Substitutions in a minibinder against peptidoglycan-associated lipoprotein

The target was peptidoglycan-associated lipoprotein from Flavobacteriaceae, possibly just one domain of it. Its site comprised an exposed β-strand edge and a neighbouring helix. The 85-residue starting binder paired its first strand with that edge and laid its third helix alongside.

Target sequence: MVARKNLYFTIQGHVCCTQLTRDAVDRKTKERNLSETRAKFVYDYFVKKGVNKRRMRYMGMRRKFPLGGDPKLDRRVEVLITHVGDTN

Starting binder: SHKRIKIIFTIPADADPEFFIEQILQFLDKLDLSDSGIEEVESFVKYVYKEFKENPSDPDGDPFERALEFLLQFLELFNILLESQ

The predicted pose of the binder on its target:
């Protein structure tokens, strides 16, 4: 399990196809925060699987960072491994 | 101490398995792995292909969550490869 090795993650949720850089509505929460809840889903899954919360953070990026190709691919989560730590 | 790395895995909401596999193969090109490391990643890719072919969808399952499970399995392999390379 990745929790036993000191991988550090930033989890970024993204949406497509909204006006300007606005977020999409999450059908479950009824709030315009789908990019954040998409990221939170991944964060919560990793926590359930034993990844240490201290090595992870999550955020919604709304529609700020489209990939520039097929807009359907902007509906995504990016998991960024930013560094790895050693045990002393 | 910490080592800085910058690796990004993308999980599309439609959970396209070919997109996931393509990302793993692109990382193979970048990582300069040993022959045994390449064999381990190739075996993992074959496992993922087999799982998608034999179980292409589960009507009760969440394909995005399924992709997350494969990503965690790959990250554990990747972590092992970092230690052994």
């Amino acid at each position: 399990m990745v929790a036993r090795k000191n991988l550090y993650f930033t989890i970024q949720g993204h949406v497509c196809c909204t006006q300007l850089t606005r977020d999409a509505v999450d059908r479950k929460t009824k709030e315009r925060n789908l990019s954040e809840t998409r990221a939170k889903f991944v964060y919560d899954y990793f926590v359930k699987k034993g990844v240490n919360k201290r090595r992870m953070r999550y955020m919604g990026m709304r529609r700020k960072f489209p990939l520039g190709g097929d807009p359907k691919l902007d509906r995504r989560v990016e998991v960024l491994i930013t560094h790895v730590g050693d045990t002393n | 101490s910490h080592k800085r790395i910058k690796i990004i895995f993308t999980i599309p909401a439609d959970a396209d398995p070919e997109f996931f596999i393509e990302q793993i193969l692109q990382f193979l090109d970048k990582l300069d792995l040993s022959d045994s490391g390449i064999e381990e990643v190739e075996s993992f890719v074959k496992y993922v292909y087999k799982e998608f072919k034999e179980n292409p969808s589960d009507p009760d399952g969440d394909p995005f969550e399924r992709a997350l499970e494969f990503l965690l399995q790959f990250l554990e392999l990747f972590n092992i490869l970092l230690e052994s390379q």

All structures and binding changes here were computed, and none was measured. Each mutant was compared with its parent, the best design up to that point. Substitutions always refer to the binder.

1. L75M changed a third-helix leucine that rested against target F9 and I81. There was reason to expect binding neither stronger nor weaker than the parent's, and the parent was kept. Methionine retained target F9 but lost I81, so another flexible hydrophobic side chain apparently sufficed in this setting.

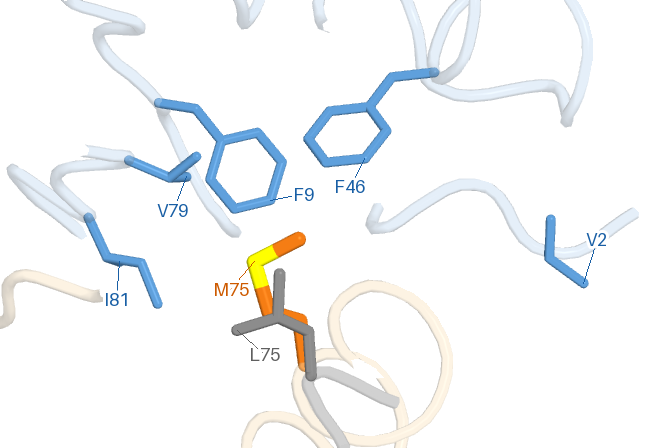
L75M near target F9, F46, V79 and I81, with the old side chain gray, the new one orange and target residues blue. Throughout, dashed lines are the polar contacts of just the one model drawn; only those that persist from model to model count as bonds in the text.

2. A13M altered the loop just past the binder's first strand, where alanine touched target R75 and shared a backbone hydrogen bond with it. Predicted affinity increased, and this mutant became the parent. Methionine kept both interactions and also reached target R38 and R76. Arginine has a long hydrocarbon stem, which probably offered a surface that alanine was too short to use.

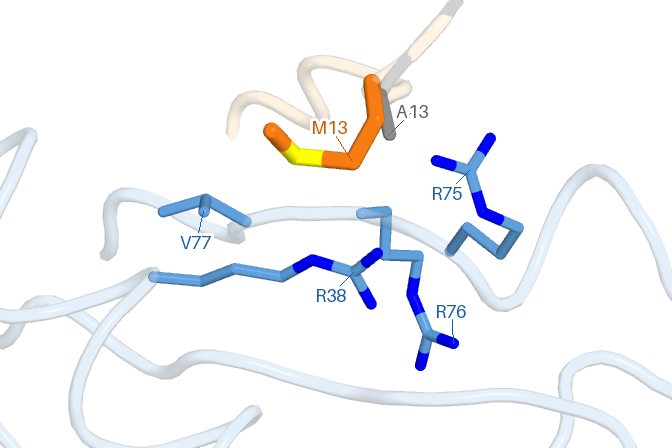
A13M beside target R38, R75 and R76.

3. I7K/E65Y replaced a strand isoleucine that touched target I81 and hydrogen-bonded to its backbone, and a helix glutamate lying against target F41 and Y45. According to the prediction, the mutant bound far worse than the parent and was dropped. Lysine kept only the backbone bond, tyrosine touched both aromatic rings, and the binder's N-terminus lost contacts. Neither substitution could be blamed individually.

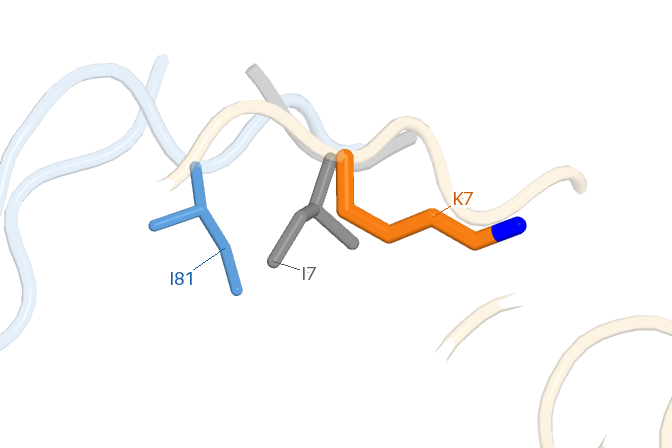
I7K next to target I81.

4. K3R/F9I/F64G changed binder K3, backbone-bonded to target V84; binder F9, backbone-bonded to target V79 and touching I81; and binder F64, seated against target F41, V42 and V77. There was reason to expect much weaker binding, so the parent stayed. The backbone bonds survived, but isoleucine missed target I81 and glycine made no steady contact. Removing a buried ring and putting glycine in a helix could both be costly, though the three effects were not separated.

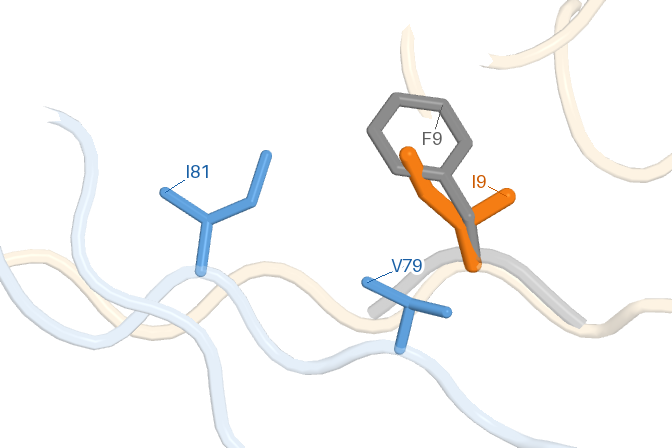
F9I with target V79 and I81.

5. F64Y added a hydroxyl to the helix ring that met target F41, V42 and V77. Modelled affinity decreased, and the mutant was set aside. Tyrosine held target F41 and V42 but lost V77, while binder F9 lost target I81. This hydrophobic patch probably had neither room nor a partner for a polar tip.

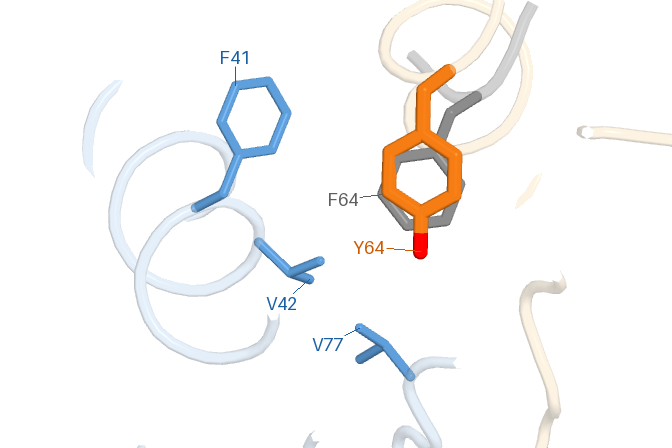
F64Y among target F41, V42 and V77.

6. E65M replaced only the helix glutamate beside target F41 and Y45. The prediction had this mutant binding far worse than the parent, which was retained. Methionine made no steady contact, and binder T10, L71 and L72 lost their contacts with target E78, V79 and Y45, respectively. Such scattered losses suggested that the binder had shifted, although the contacts did not reveal why glutamate mattered.

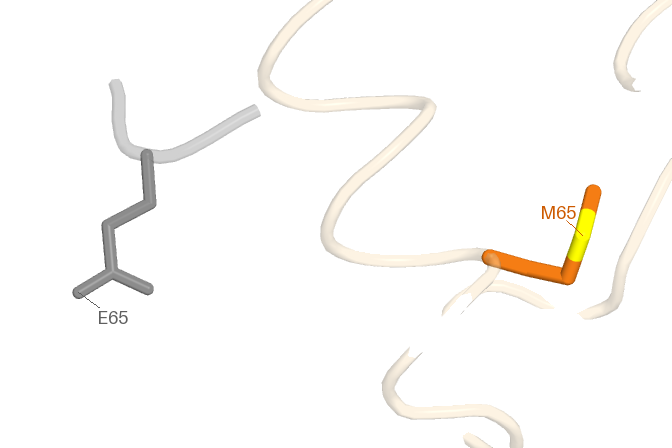
E65M, with the old binder laid onto the new pose and no target residue close enough to be drawn.

7. F9L/M13L changed the strand phenylalanine touching target I81 and the loop methionine against target R38, R75 and R76. There was reason to expect weaker binding, and neither substitution was kept. Binder L13 preserved methionine's contacts, whereas L9 kept its backbone bond to target V79 but lost I81, as isoleucine had. The missing ring was a plausible cause, though it was not tested alone.

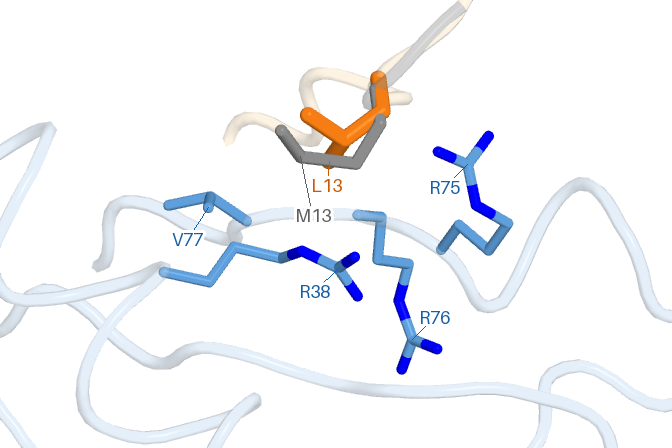
M13L beside target R38, R75 and R76.

8. T10R/L72F/I80E changed a strand threonine touching target R76 and E78, a helix leucine against target Y45, F46 and K49, and a helix isoleucine without steady target contact. Computed affinity increased, and all three were carried forward. Binder R10 formed a salt bridge with target E78 and touched L67, despite lying near the like-charged R76. Binder F72 added target V51 to leucine's contacts, binder L75 gained target F46, and binder E80 made no steady contact. Charge pairing and fuller hydrophobic packing may both have helped.

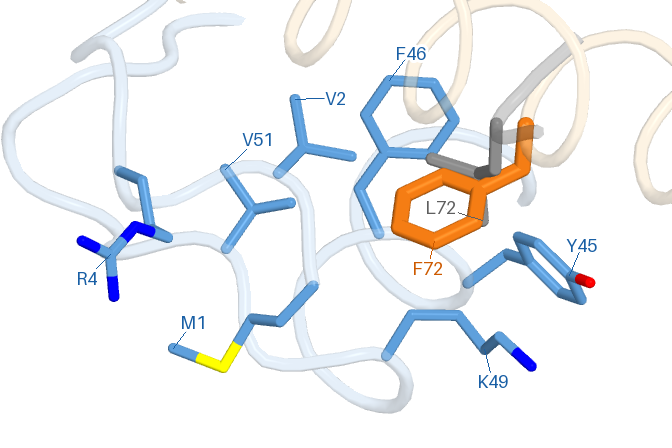
L72F with target Y45, F46, K49 and V51.

9. S1A/E83D altered both ends of the binder. S1 had grazed target V84, G85 and D86, while E83 touched target R4 and K5, with a salt bridge to R4 and a hydrogen bond to the K5 backbone. According to the prediction, the mutant bound no differently, so the parent remained. Alanine stayed peripheral, and the shorter aspartate only brushed target A3, R4 and K5. The salt bridge therefore seemed dispensable.

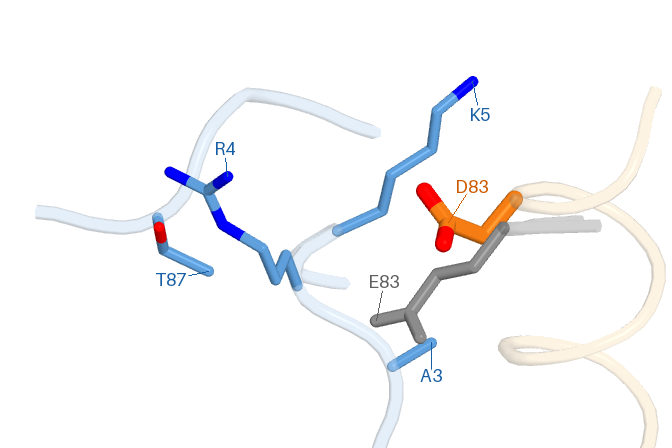
E83D near target A3, R4 and K5.

10. R4S/E76Q changed a loop arginine that skimmed target T82 and H83 and a helix glutamate that skimmed target M1 and V2. There was reason to expect essentially unchanged binding, and the parent was kept. Both new residues remained just as marginal, which suggested that these charges contributed little at the rim.

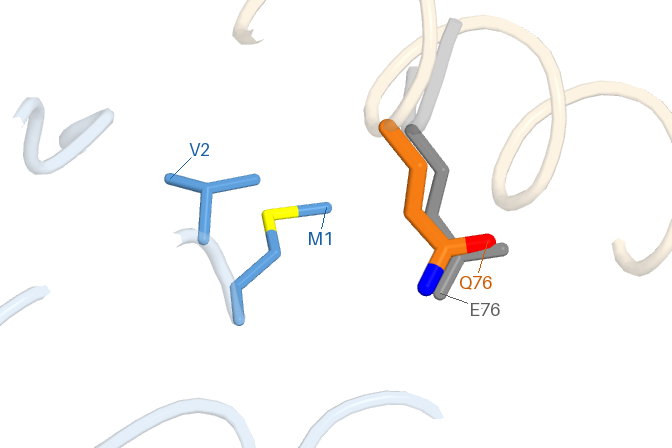
E76Q near target M1 and V2.

11. L75Y replaced the helix leucine now nestled among target F9, F46 and I81. Predicted affinity fell, and the mutant was discarded. Tyrosine made no steady contact, while binder F72 lost target V51 and binder F78 lost target I81. A bulky, polar-tipped ring probably could not fit this space without displacing its neighbours.

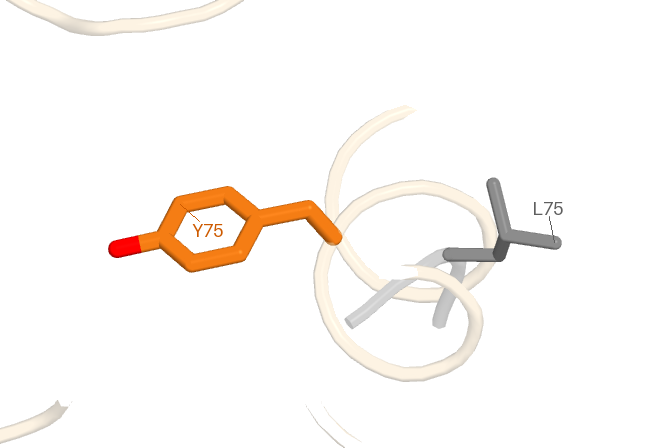
L75Y, with the old binder laid onto the new pose and no target residue near enough to be drawn.

12. K6N changed a lysine just before the binder's first strand that made only glancing contact with target I81. In the prediction, the mutant bound about as well as the parent, which stayed. Binder N6 formed a backbone hydrogen bond with target I81, and binder N79 bonded to the backbone of target V2. Extra hydrogen bonds need not pay, perhaps because they replace bonds to water.

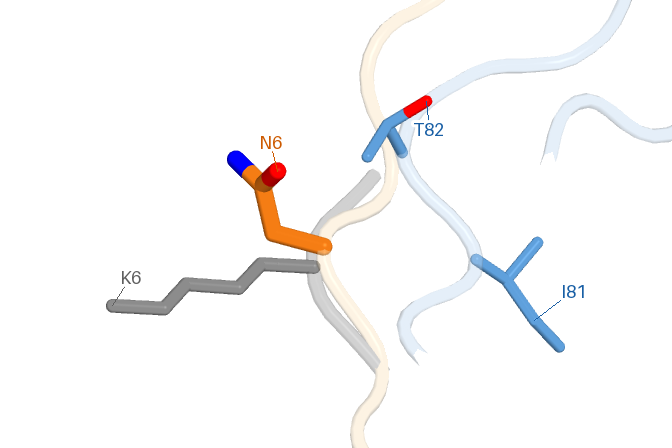
K6N beside target I81 and T82.

13. D62W put a large aromatic residue in place of a loop aspartate at the fringe of target F41. There was reason to expect neither stronger nor weaker binding, and it was not adopted. Tryptophan found no steady contact, so its added surface apparently went unused.

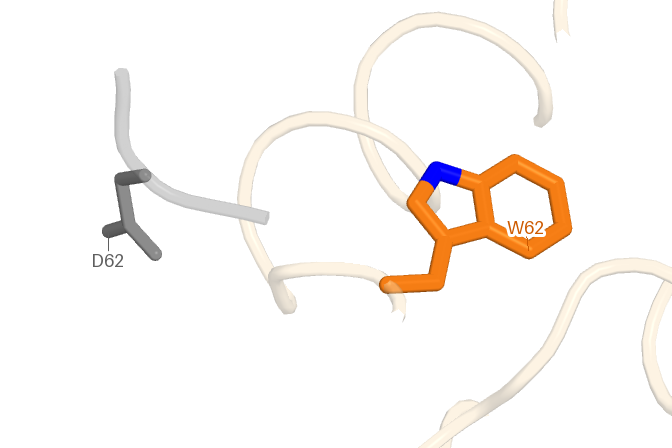
D62W, with the old binder laid onto the new pose and no target residue within drawing range.

14. I11L/P12F changed adjacent strand residues, an isoleucine backbone-bonded to target V77 and a proline touching target L73. Modelled affinity was maintained, and so was the parent. Leucine kept the bond, and phenylalanine touched target L73 and R76, but binder M13 lost R76. One contact may simply have been traded for another.

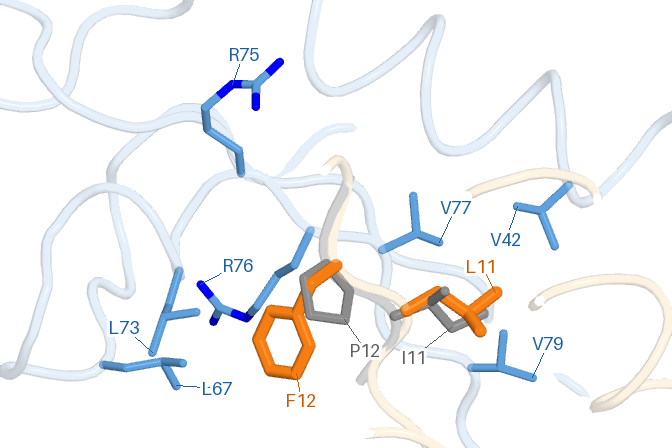
I11L/P12F near target L73, R76 and V77.

15. I7Q/E83N replaced the strand isoleucine touching and backbone-bonded to target I81, and the helix glutamate engaging target R4 and K5. According to the prediction, the mutant bound better, and it became the parent. Glutamine kept only the backbone bond, and asparagine kept glutamate's contacts apart from the salt bridge. Binder L68 gained target F46, and binder N79 and L82 engaged target L7, while the binder's N-terminus lost contacts. The helix may have settled more closely, but neither substitution could be credited alone.

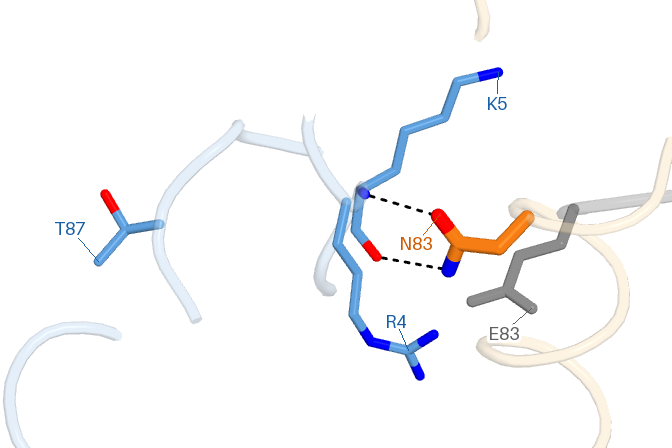
E83N beside target R4 and K5.

16. F64Y/E65K/L75M changed three helix residues: F64 against target F41, V42 and V77, E65 against target F41, and L75 against target F9, F46 and I81. There was reason to expect far weaker binding, so the parent stood. Tyrosine again lost target V77, lysine kept target F41, and methionine touched target L7, F9 and V79. Binder L68 lost target F46, and binder F72 lost target Y45. The costs seen earlier at positions 64 and 65 may have combined.

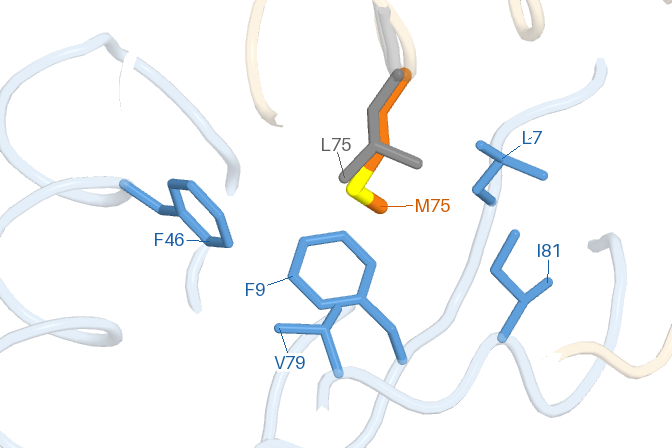
L75M among target L7, F9, F46, V79 and I81.

17. L75M alone replaced the leucine touching target F9, F46 and I81 in the current parent. Computed affinity decreased, and leucine stayed. Methionine exchanged target F46 and I81 for L7 and V79, and binder F72 lost target Y45. New bonds from binder E69 to target Y45 and K49 did not compensate. This substitution had been neutral in the starting design, perhaps because leucine then had no contact with target F46 to lose.

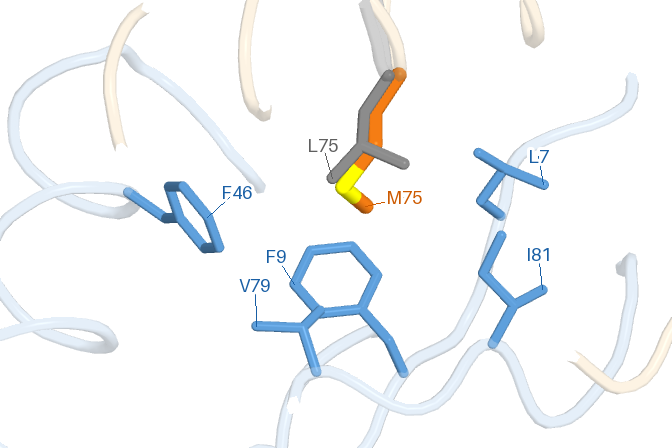
L75M with target L7, F9, F46, V79 and I81.

18. K6N revisited the loop lysine, which now brushed target I81 and T82. The prediction placed the mutant level with the parent, which was retained. Asparagine hydrogen-bonded through its backbone to both residues, and binder K3 regained its backbone bond to target V84. Once more, further pairing at this end seemed to add little.

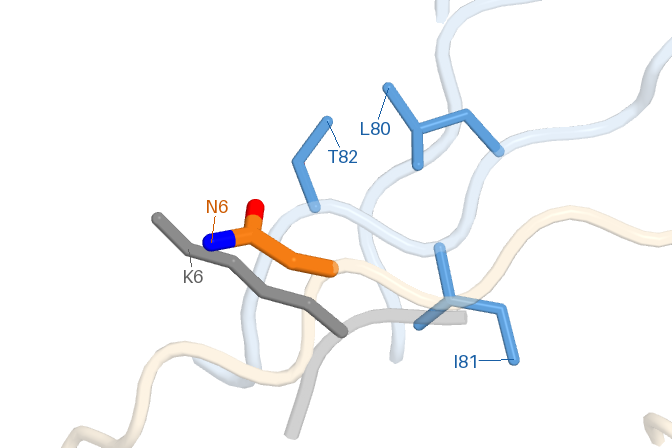
K6N alongside target L80, I81 and T82.

19. I8T/E69D changed a strand isoleucine lying on target E78 and L80 and a helix glutamate scarcely reaching target Y45. There was reason to expect similar binding, and the parent was kept. Threonine, also β-branched, preserved both contacts. Aspartate hydrogen-bonded to target Y45 and formed a salt bridge with K49, but binder L68 lost target F41, so gains and losses may have cancelled.

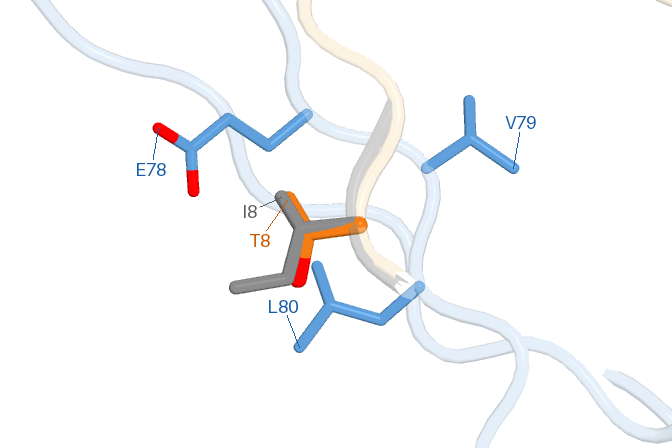
I8T near target E78, V79 and L80.

The best design overall was mutant 15, which carried I7Q/T10R/A13M/L72F/I80E/E83N and was predicted to bind far better than the start. Its interface was modelled with confidence, and in it binder E80 formed a salt bridge with target R4.

Final binder: SHKRIKQIFRIPMDADPEFFIEQILQFLDKLDLSDSGIEEVESFVKYVYKEFKENPSDPDGDPFERALEFLFQFLELFNELLNSQ

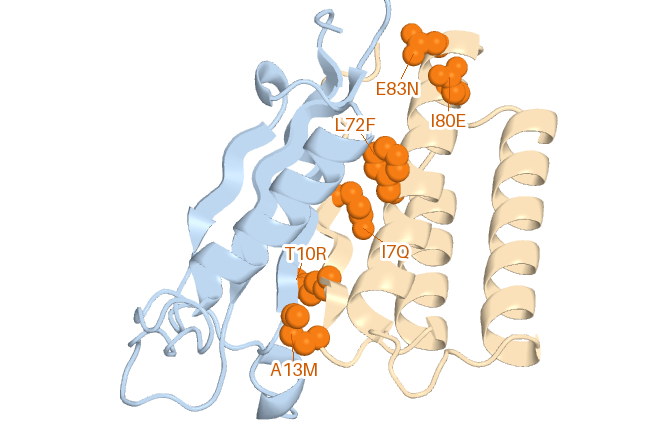
The whole final complex, with the target pale blue, the binder pale orange and the side chains that differ from the start as orange spheres.

The predictions favored a binder strand whose positions 7, 9, 11 and 13 paired through the backbone with target I81, V79, V77 and R75. Methionine at binder position 13, reaching across the target's arginines, was the only gain traced to a single substitution. Phenylalanine at position 9 appeared preferable to aliphatic residues, and arginine at position 10 complemented target E78, though neither was tested alone.

On the binder's helix, the predictions favored a close-fitting hydrophobic face: F64 against target F41, V42 and V77, L68 and F72 around target Y45 and F46, and L75 among target F9, F46 and I81. They argued against tyrosine at binder position 64 or 75, methionine at 75 in the final setting, and replacing E65, since every mutant that did so fared far worse. Extra backbone bonds near the binder's N-terminus and added bulk at the rim brought no predicted benefit.